# Reading the interface between a minibinder and a cotton protein

The target is a UBN2_3 domain-containing protein from Gossypium (cotton), and the sequence used may be just one domain of it.

Target sequence: MNRNEKPAKFTTKNFKTWQQKMLFYLTMLNMAKFLKDDPPIFREDEEDTITSFNIAEAWNNSNFLCRNYILNSLSDELYDVYSIKKRAEELWELLDHKYKRNS

Starting binder, an 87-residue minibinder: DYMSSFNPEEKEINEELAEVAEKLKKVIGEDEVKRIVIDLMENGEYDEPYEVHEEIFDRLLEKVKDDKKLYKRLAKLAKRFIKLLKQ

Predicted complex (target, then binder):
């Protein structure tokens, strides 16, 4: 088995190209909505707890995958800095704010 | 806004991609579109950063070659997107 073949990693010199390519992947994978959407919120007295649990779990799983695609495209140094962010939207916004002028 | 760093041409291309992606998923199936993208993203070896995207577009075009309208729209999008990556 070959060593892990990986997509091109983000560097500070290629942020715009990285951001364009990452948005392409997330769009095709139906994950771009997690860059802007808030998690679902249910009241504690929600009567249909099976449906609300399934909706929340599906959202959490999709957000986790979206977040991980973004994180795994970062260099190891940046991965360590940003891996504590739980939400894909928050991660995307922080990277955009920090590096957008480098394009 | 997740597109705030993109200029107007880039935003237009990103919006067209989102619309075409939804049509592709309806015609080919969401799982097949995802498999094509993930397989090429994870298993491709490419010299230039845009080459993986060229291959993805080529695979998608083949899958919709019998849908003339979608094929033409996707081909036009592919040219615009690859041109951006080459800049």
């Amino acid at each position: 088995m070959n060593r892990n073949e990986k997509p091109a990693k983000f560097t500070t010199k290629n942020f715009k190209t990285w951001q364009q390519k990452m948005l392409f992947y997330l769009t095709m994978l139906n994950m771009a909505k997690f860059l802007k959407d808030d998690p679902p919120i249910f009241r504690e007295d929600e009567e249909d707890t099976i449906t609300s649990f399934n909706i929340a779990e599906a959202w959490n799983n999709s957000n986790f995958l979206c977040r991980n695609y973004i994180l795994n495209s970062l260099s190891d140094e940046l991965y360590d800095v940003y891996s504590i962010k739980k939400r894909a939207e928050e991660l995307w916004e922080l990277l955009d704010h920090k590096y957008k002028r480098n394009s | 806004d997740y597109m705030s760093s993109f200029n107007p041409e880039e935003k237009e291309i990103n919006e067209e991609l989102a619309e075409v992606a939804e049509k592709l998923k309806k015609v080919i199936g969401e799982d097949e579109v995802k498999r094509i993208v993930i397989d090429l993203m994870e298993n491709g070896e490419y010299d230039e950063p845009y080459e993986v995207h060229e291959e993805i577009f080529d695979r998608l075009l083949e899958k919709v070659k019998d849908d003339k309208k979608l094929y033409k729209r996707l081909a036009k999008l592919a040219k615009r997107f690859i041109k951006l990556l080459k800049q």

The site is largely helical, centred on the target's stretch from Lys16 to Leu29, with Tyr69, Trp92 and Asp96 also contributing. All structures and changes in binding described here are computed predictions, not measurements.

Each round mutates the binder and compares it with the reference, the best design so far, which is initially the starting binder.

## Round 1: E45H and H53W

Is complex formation predicted to be favoured or disfavoured by E45H with H53W?

Result: Neither; it is about the same, so the reference stays.

Binder position 45 lies in a loop and makes no lasting target contact with either side chain. In helix 3, Trp53 rests against target Lys21, Phe24 and Tyr25, as histidine does. The larger ring finds no new partner.

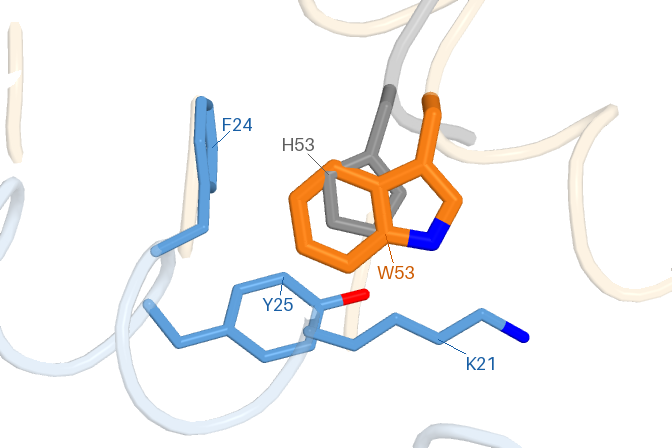
Binder mutation H53W beside target Lys21, Phe24 and Tyr25, with the old side chain gray, the new one orange and target residues blue. Throughout, dashed lines are the polar contacts of just the one model drawn; only those that persist from model to model count as bonds in the text.

## Round 2: K34E

True or false: the K34E variant is predicted to outperform the reference in binding.

Result: False; the two roughly tie, and Lys34 stays.

Lysine and glutamate both lean on target Leu29 from binder helix 2. The contact probably uses the side chain's carbon stem, which would explain why reversing the charge matters little.

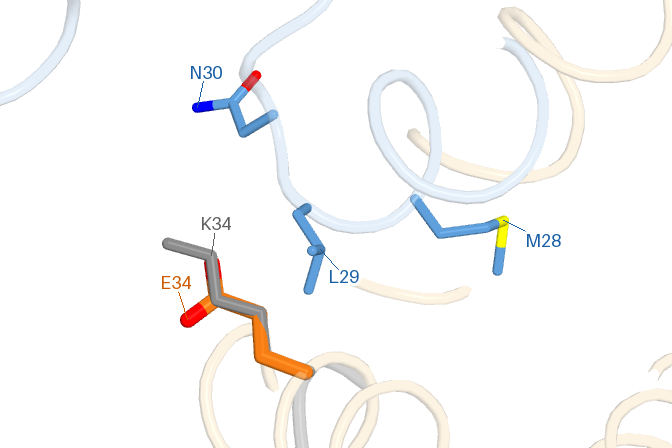
K34E with target Met28, Leu29 and Asn30.

## Round 3: L85E

In the model, does L85E tighten or loosen the complex?

Result: Neither; modelled binding hardly changes, and Leu85 is kept.

Leu85, in binder helix 4, touches target Gln20 and Lys21. Glutamate holds neither contact and forms no steady salt bridge with the lysine. Elsewhere, some hydrogen bonds disappear while binder Leu17 and Ala21 reach target Met28, possibly compensating.

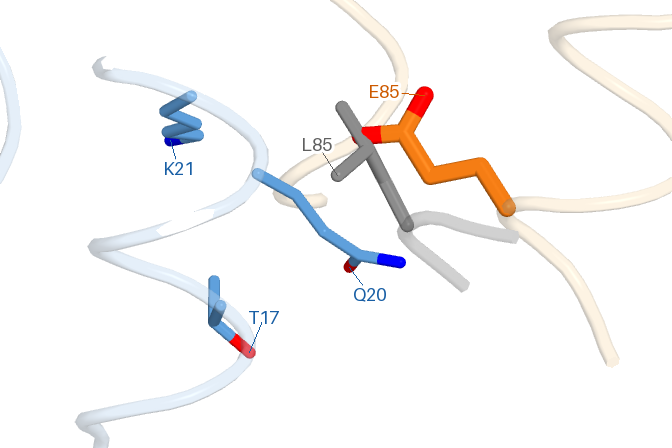
L85E with target Thr17, Gln20 and Lys21.

## Round 4: V37M

Is V37M likely to harm predicted binding?

Result: No, it is likely neutral, and the reference stands.

Val37 in binder helix 2 meets target Met28 and Leu29. The longer methionine also reaches target Phe24 and Tyr25, but binder Ile38 loses touch with Leu29. Wider contact need not mean a better design.

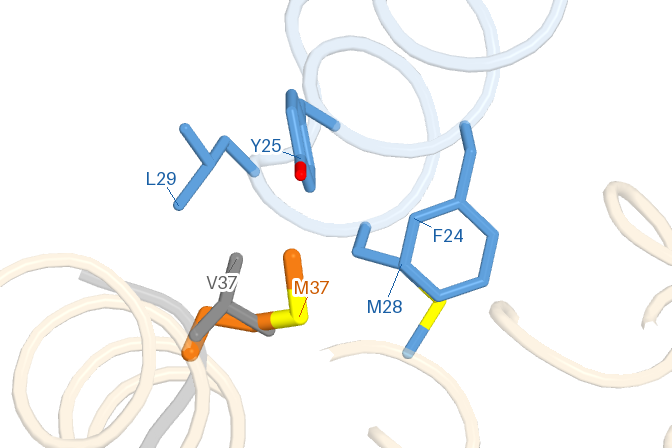
V37M with target Phe24, Tyr25, Met28 and Leu29.

## Round 5: L17Y and F81S

How would L17Y with F81S change the modelled interaction?

Result: The pair would weaken it, and is dropped.

In binder helix 1, Tyr17 keeps leucine's contacts with target Phe24 and Thr27. In helix 4, the small, polar Ser81 gives up phenylalanine's packing against target Gln20 and Phe24. Lost nonpolar cover on Phe24 is a plausible cause, though the tyrosine could share the blame.

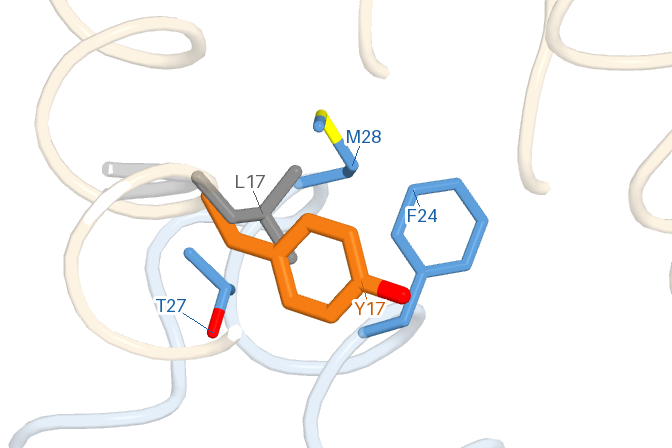
L17Y with target Phe24, Thr27 and Met28.

## Round 6: E10R and L60Q

Do E10R and L60Q together favour or disfavour the predicted complex?

Result: They strongly disfavour it, and both are discarded.

The variant has no reliably modelled binding position, so only the old contacts offer clues. Glu10 in binder helix 1 forms a salt bridge with target Lys16, and arginine would bring like charges together. Leu60 in helix 3 only grazes target Met28, but a polar replacement might unsettle the binder's own packing. Either could be responsible.

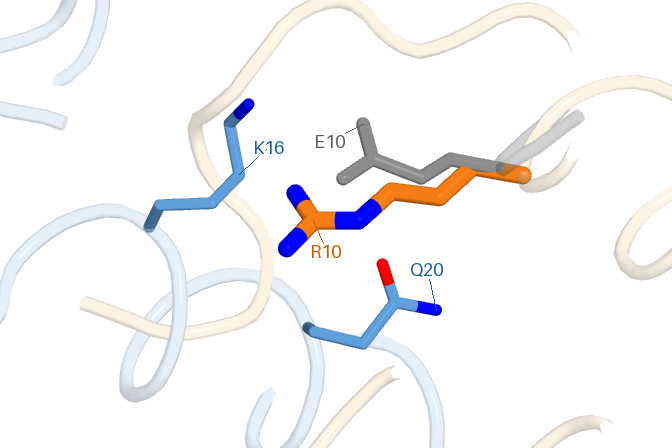
E10R laid onto the earlier design's pose, with target Lys16 and Gln20.

## Round 7: N14A and F81K

True or false: the variant with N14A and F81K is expected to bind better than the reference.

Result: False; it is predicted to do far worse and is set aside.

Again the model cannot place the binder with confidence. Asn14 in binder helix 1 hydrogen-bonds to target Gln20 and touches Leu23, and alanine cannot make that side-chain bond. Binder Lys81 would put a charge where a ring meets target Phe24. Both setbacks involving position 81 suggest it should stay hydrophobic, although neither isolates it.

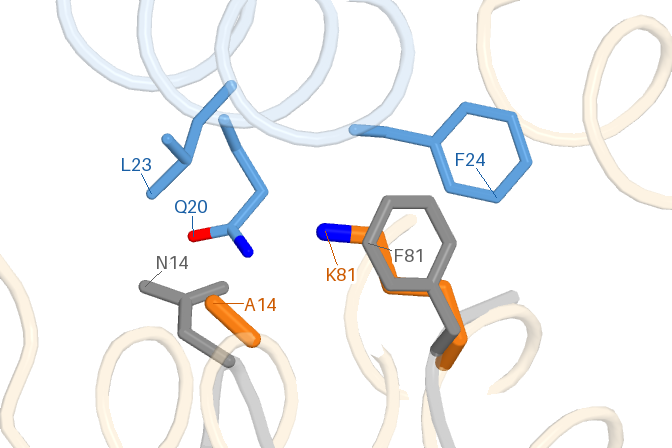
F81K and N14A laid onto the earlier design's pose, with target Gln20, Leu23 and Phe24.

## Round 8: H53E

Does H53E tighten or loosen the computed complex?

Result: It tightens the computed complex, and this variant becomes the reference.

Binder Glu53 preserves histidine's packing against target Lys21, Phe24 and Tyr25, while adding a salt bridge to Lys21 and a hydrogen bond to Tyr25. Binder Val52 and Ile56 also settle against Tyr25. A carboxylate suits a spot flanked by an amine and a hydroxyl, which may explain why glutamate helps where tryptophan showed no benefit.

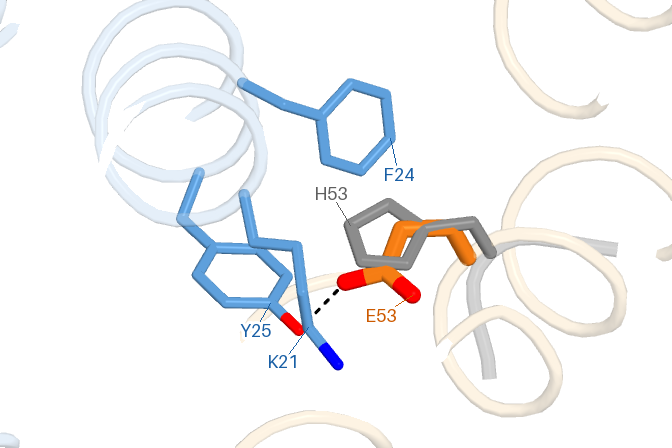
H53E with target Lys21, Phe24 and Tyr25.

## Round 9: N14F and E53H

Is N14F with E53H likely to be harmful to binding?

Result: No, the pair is predicted to be neutral, so the reference keeps Asn14 and Glu53.

Binder Asn14 now touches only target Leu23, whereas Phe14 spans Gln20, Leu23 and Phe24. Restoring binder His53 removes the salt bridge to target Lys21 and the hydrogen bond to Tyr25. Since histidine is the poorer choice in round 8, the tie may conceal a gain from phenylalanine.

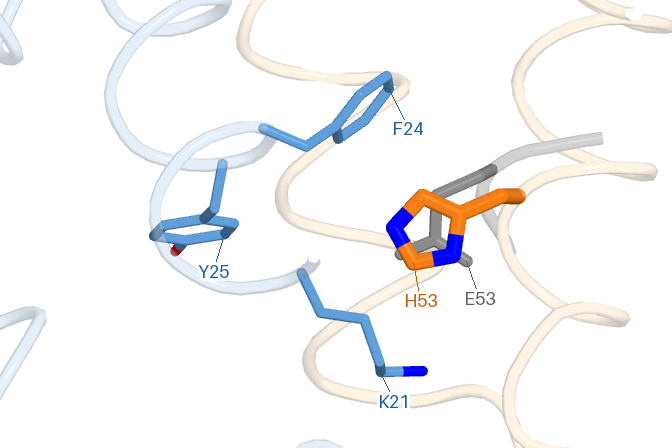
E53H with target Lys21, Phe24 and Tyr25.

## Round 10: M3V and F81L

How would M3V with F81L alter the predicted interaction?

Result: They would probably leave it unchanged, and neither is adopted.

In the binder's opening loop, Met3 lies against target Leu23, while valine only brushes Asp96. Binder Leu81 maintains the contact with target Phe24. Unlike serine and lysine, leucine is hydrophobic, suggesting that position 81 needs nonpolar bulk more than a ring.

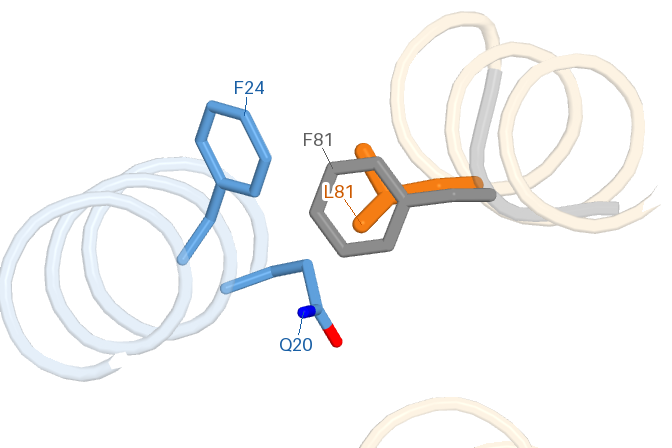
F81L with target Gln20 and Phe24.

## Round 11: N14F and V52S

In the model, is complex formation favoured or disfavoured by N14F with V52S?

Result: Favoured. The reference now carries both mutations alongside Glu53.

Binder Phe14 again extends from target Leu23 to Gln20 and Phe24, and binder Glu10 gains a hydrogen bond to Gln20. Ser52 in helix 3 retains little of valine's contact with target Tyr25. A ring covering the hydrophobic Leu23 and Phe24 is the likelier source of the gain, consistent with round 9, but neither mutation is tested alone.

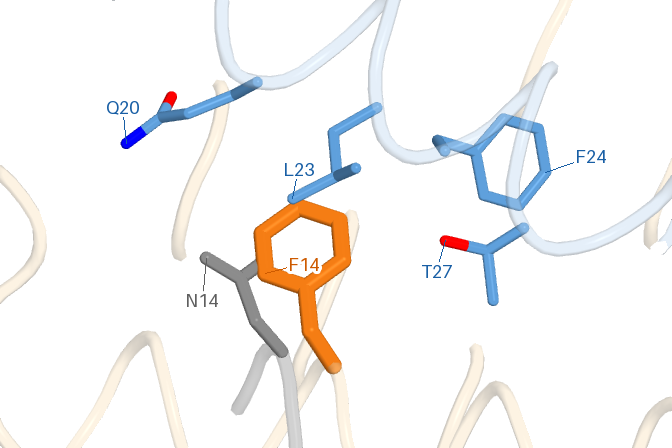
N14F with target Gln20, Leu23, Phe24 and Thr27.

## Round 12: V37W and I56V

True or false: combining V37W and I56V would improve on the reference's predicted binding.

Result: False; the variant would underperform, and is not kept.

Binder Trp37 adds target Phe24 to valine's contacts with Tyr25, Met28 and Leu29. Shortening Ile56 in helix 3 loses its hold on target Phe24 and Tyr25, and binder Glu53 also slips off Phe24. The bulky tryptophan may crowd this patch, the smaller valine may underfill it, or both.

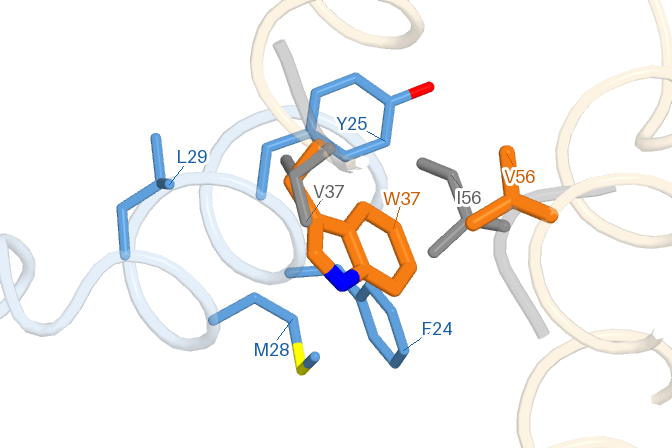
V37W and I56V with target Phe24, Tyr25, Met28 and Leu29.

## Round 13: M41I

Is the modelled complex tighter or looser with M41I?

Result: It is looser, so Met41 stays.

From binder helix 2, methionine touches both target Tyr25 and Tyr69. Isoleucine keeps Tyr25 but trades Tyr69 for Pro7, and binder Val37 loses Tyr25. Both side chains are hydrophobic, so shape is the likely issue: branching next to the backbone may fit poorly against these rings.

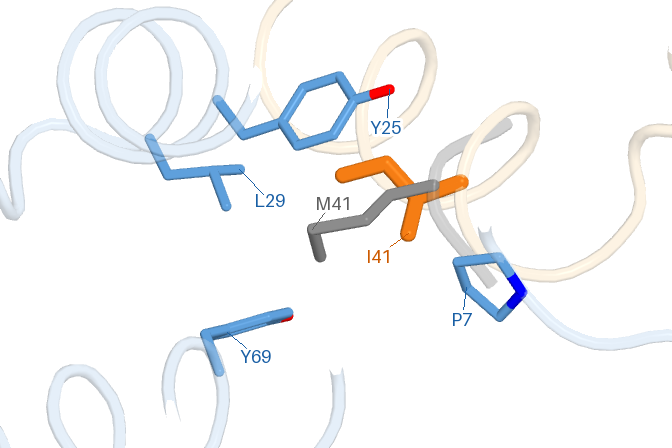
M41I with target Pro7, Tyr25, Leu29 and Tyr69.

## Round 14: K25R

Is K25R expected to harm binding?

Result: No, its expected effect is neutral, and the reference is unchanged.

Lys25 in binder helix 1 just grazes target Asn30. Arginine packs against and hydrogen-bonds to Asn30, and also bonds to the backbone of target Thr27 and Met28. These bonds bring no clear gain, perhaps because they merely replace bonds to water.

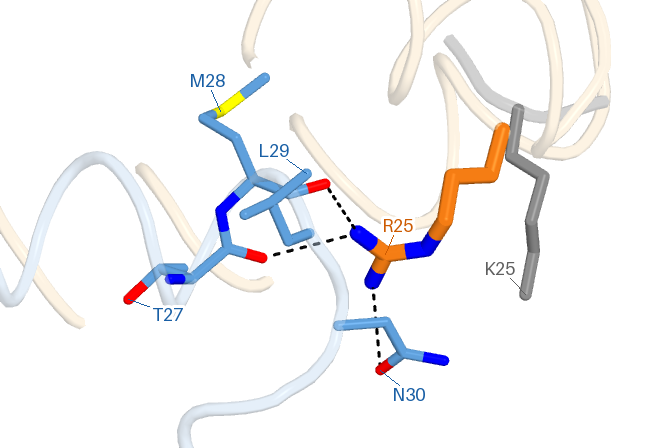
K25R with target Thr27, Met28, Leu29 and Asn30.

## Round 15: K25R and M41L

How would K25R with M41L change computed binding?

Result: It would stay much the same, and neither mutation carries forward.

Binder Arg25 again bonds to the target backbone at Thr27 and Met28. Binder Leu41, unlike isoleucine, keeps both target Tyr25 and Tyr69. A few contacts elsewhere lapse without evident cost.

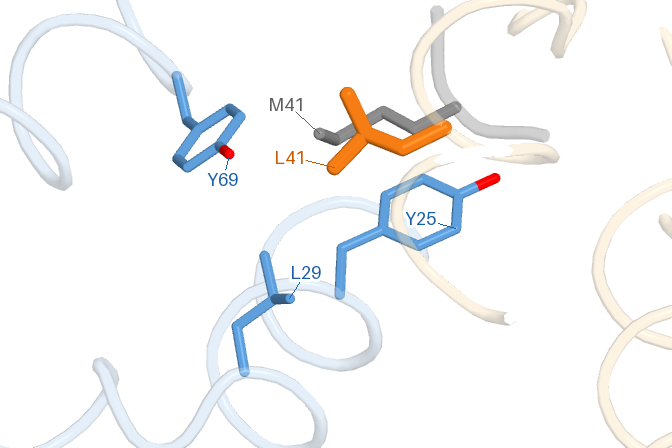
M41L with target Tyr25, Leu29 and Tyr69.

## Round 16: E15R and K25R

Is the predicted complex favoured or disfavoured by E15R with K25R?

Result: Neither, so the reference holds.

Position 15 in binder helix 1 has no stable target contact with either charge, while Arg25 repeats its bonds to the target backbone. Unlike binder Glu10, Glu15 has no salt bridge with the target to lose.

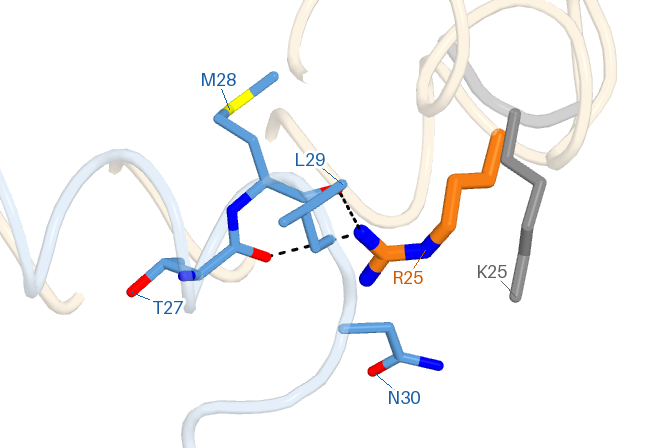
K25R with target Thr27, Met28, Leu29 and Asn30.

## Round 17: V37L and F81L

True or false: the V37L and F81L variant would beat the reference in modelled binding.

Result: False; they would be about level, and the reference remains.

Binder Leu37 keeps target Met28 and Leu29 but lets go of Tyr25, while binder Leu81 still meets target Phe24. Both positions seem to accept a medium-sized hydrophobic substitute.

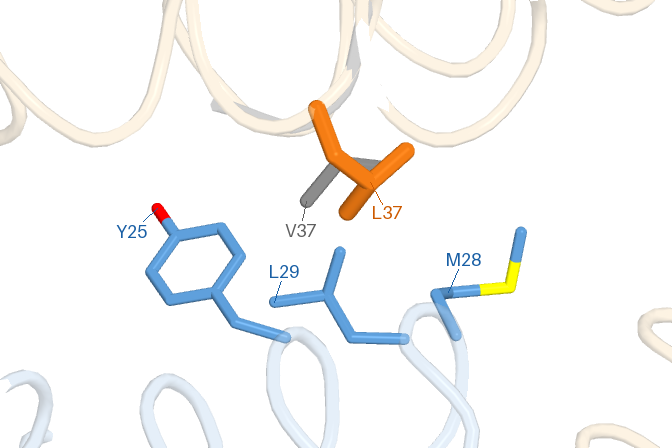
V37L with target Tyr25, Met28 and Leu29.

## Round 18: M41L

In the model, does M41L alone tighten or loosen the complex?

Result: Neither; the modelled strength is similar, and Met41 is retained.

Binder Leu41 preserves the contacts with target Tyr25 and Tyr69. Leucine branches farther from the backbone than its isomer isoleucine, which supports shape as the explanation for round 13.

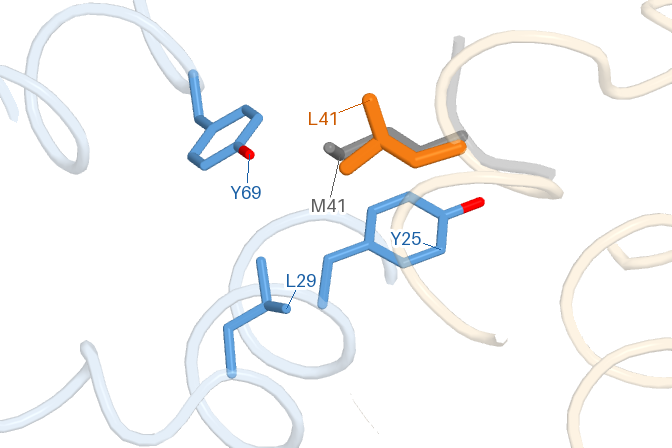
M41L with target Tyr25, Leu29 and Tyr69.

## Round 19: K34R and I56V

Are K34R and I56V together likely to harm binding?

Result: No, they are predicted to be neutral, and are not adopted.

Binder Arg34 rests on target Leu29 as lysine does. Binder Val56 loses target Tyr25 but this time keeps Phe24. Its tolerance here points toward Trp37, or the combination, as the trouble in round 12.

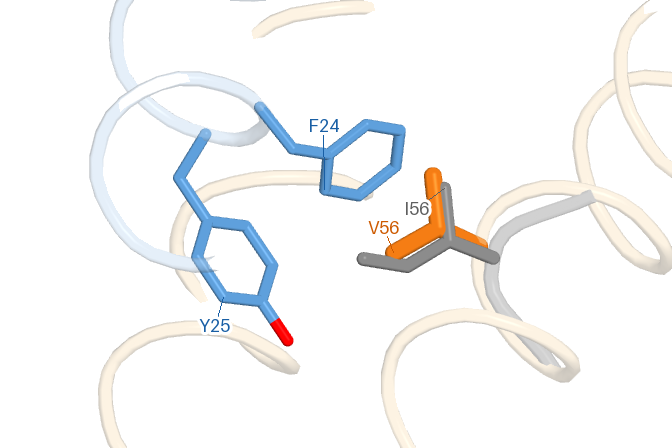
I56V with target Phe24 and Tyr25.

## The overall best design

The best design comes from round 11 and carries N14F, V52S and H53E. Its interface is confidently modelled, and it is predicted to bind far better than the starting binder.

Final sequence: DYMSSFNPEEKEIFEELAEVAEKLKKVIGEDEVKRIVIDLMENGEYDEPYESEEEIFDRLLEKVKDDKKLYKRLAKLAKRFIKLLKQ

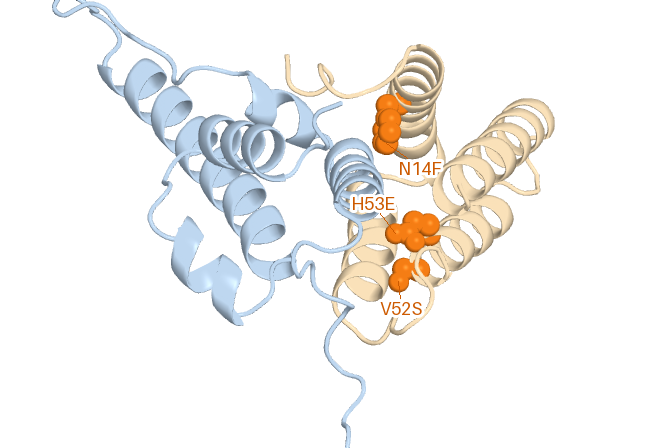
The whole final complex, with the target pale blue, the binder pale orange and side chains that differ from the start as orange spheres.

## What this target wants from a binder

The predictions favour hydrophobic cover over target Leu23, Phe24, Tyr25, Met28 and Leu29. Binder Phe14, Leu17, Val37, Ile56, Phe57 and Phe81 provide much of it, and Tyr2 adds contacts from Leu23 to Trp92 on the target. Phenylalanine appears to suit position 14, phenylalanine or leucine position 81, and a moderate hydrophobic side chain position 37. At 41, methionine or leucine reaches both target Tyr25 and Tyr69.

Beside this patch, the predictions favour acidic partners for target lysines. Binder Glu53, which pairs with target Lys21 and hydrogen-bonds to Tyr25, has the clearest support. Binder Glu10 pairs with target Lys16 and seems worth preserving.

The predictions argue against isoleucine at binder position 41. From paired mutations only, they also caution against arginine at 10, glutamine at 60, tryptophan at 37, and serine or lysine at 81. The substitutions tried at 15, 25, 34, 45 and 85 make little predicted difference, even when they add hydrogen bonds.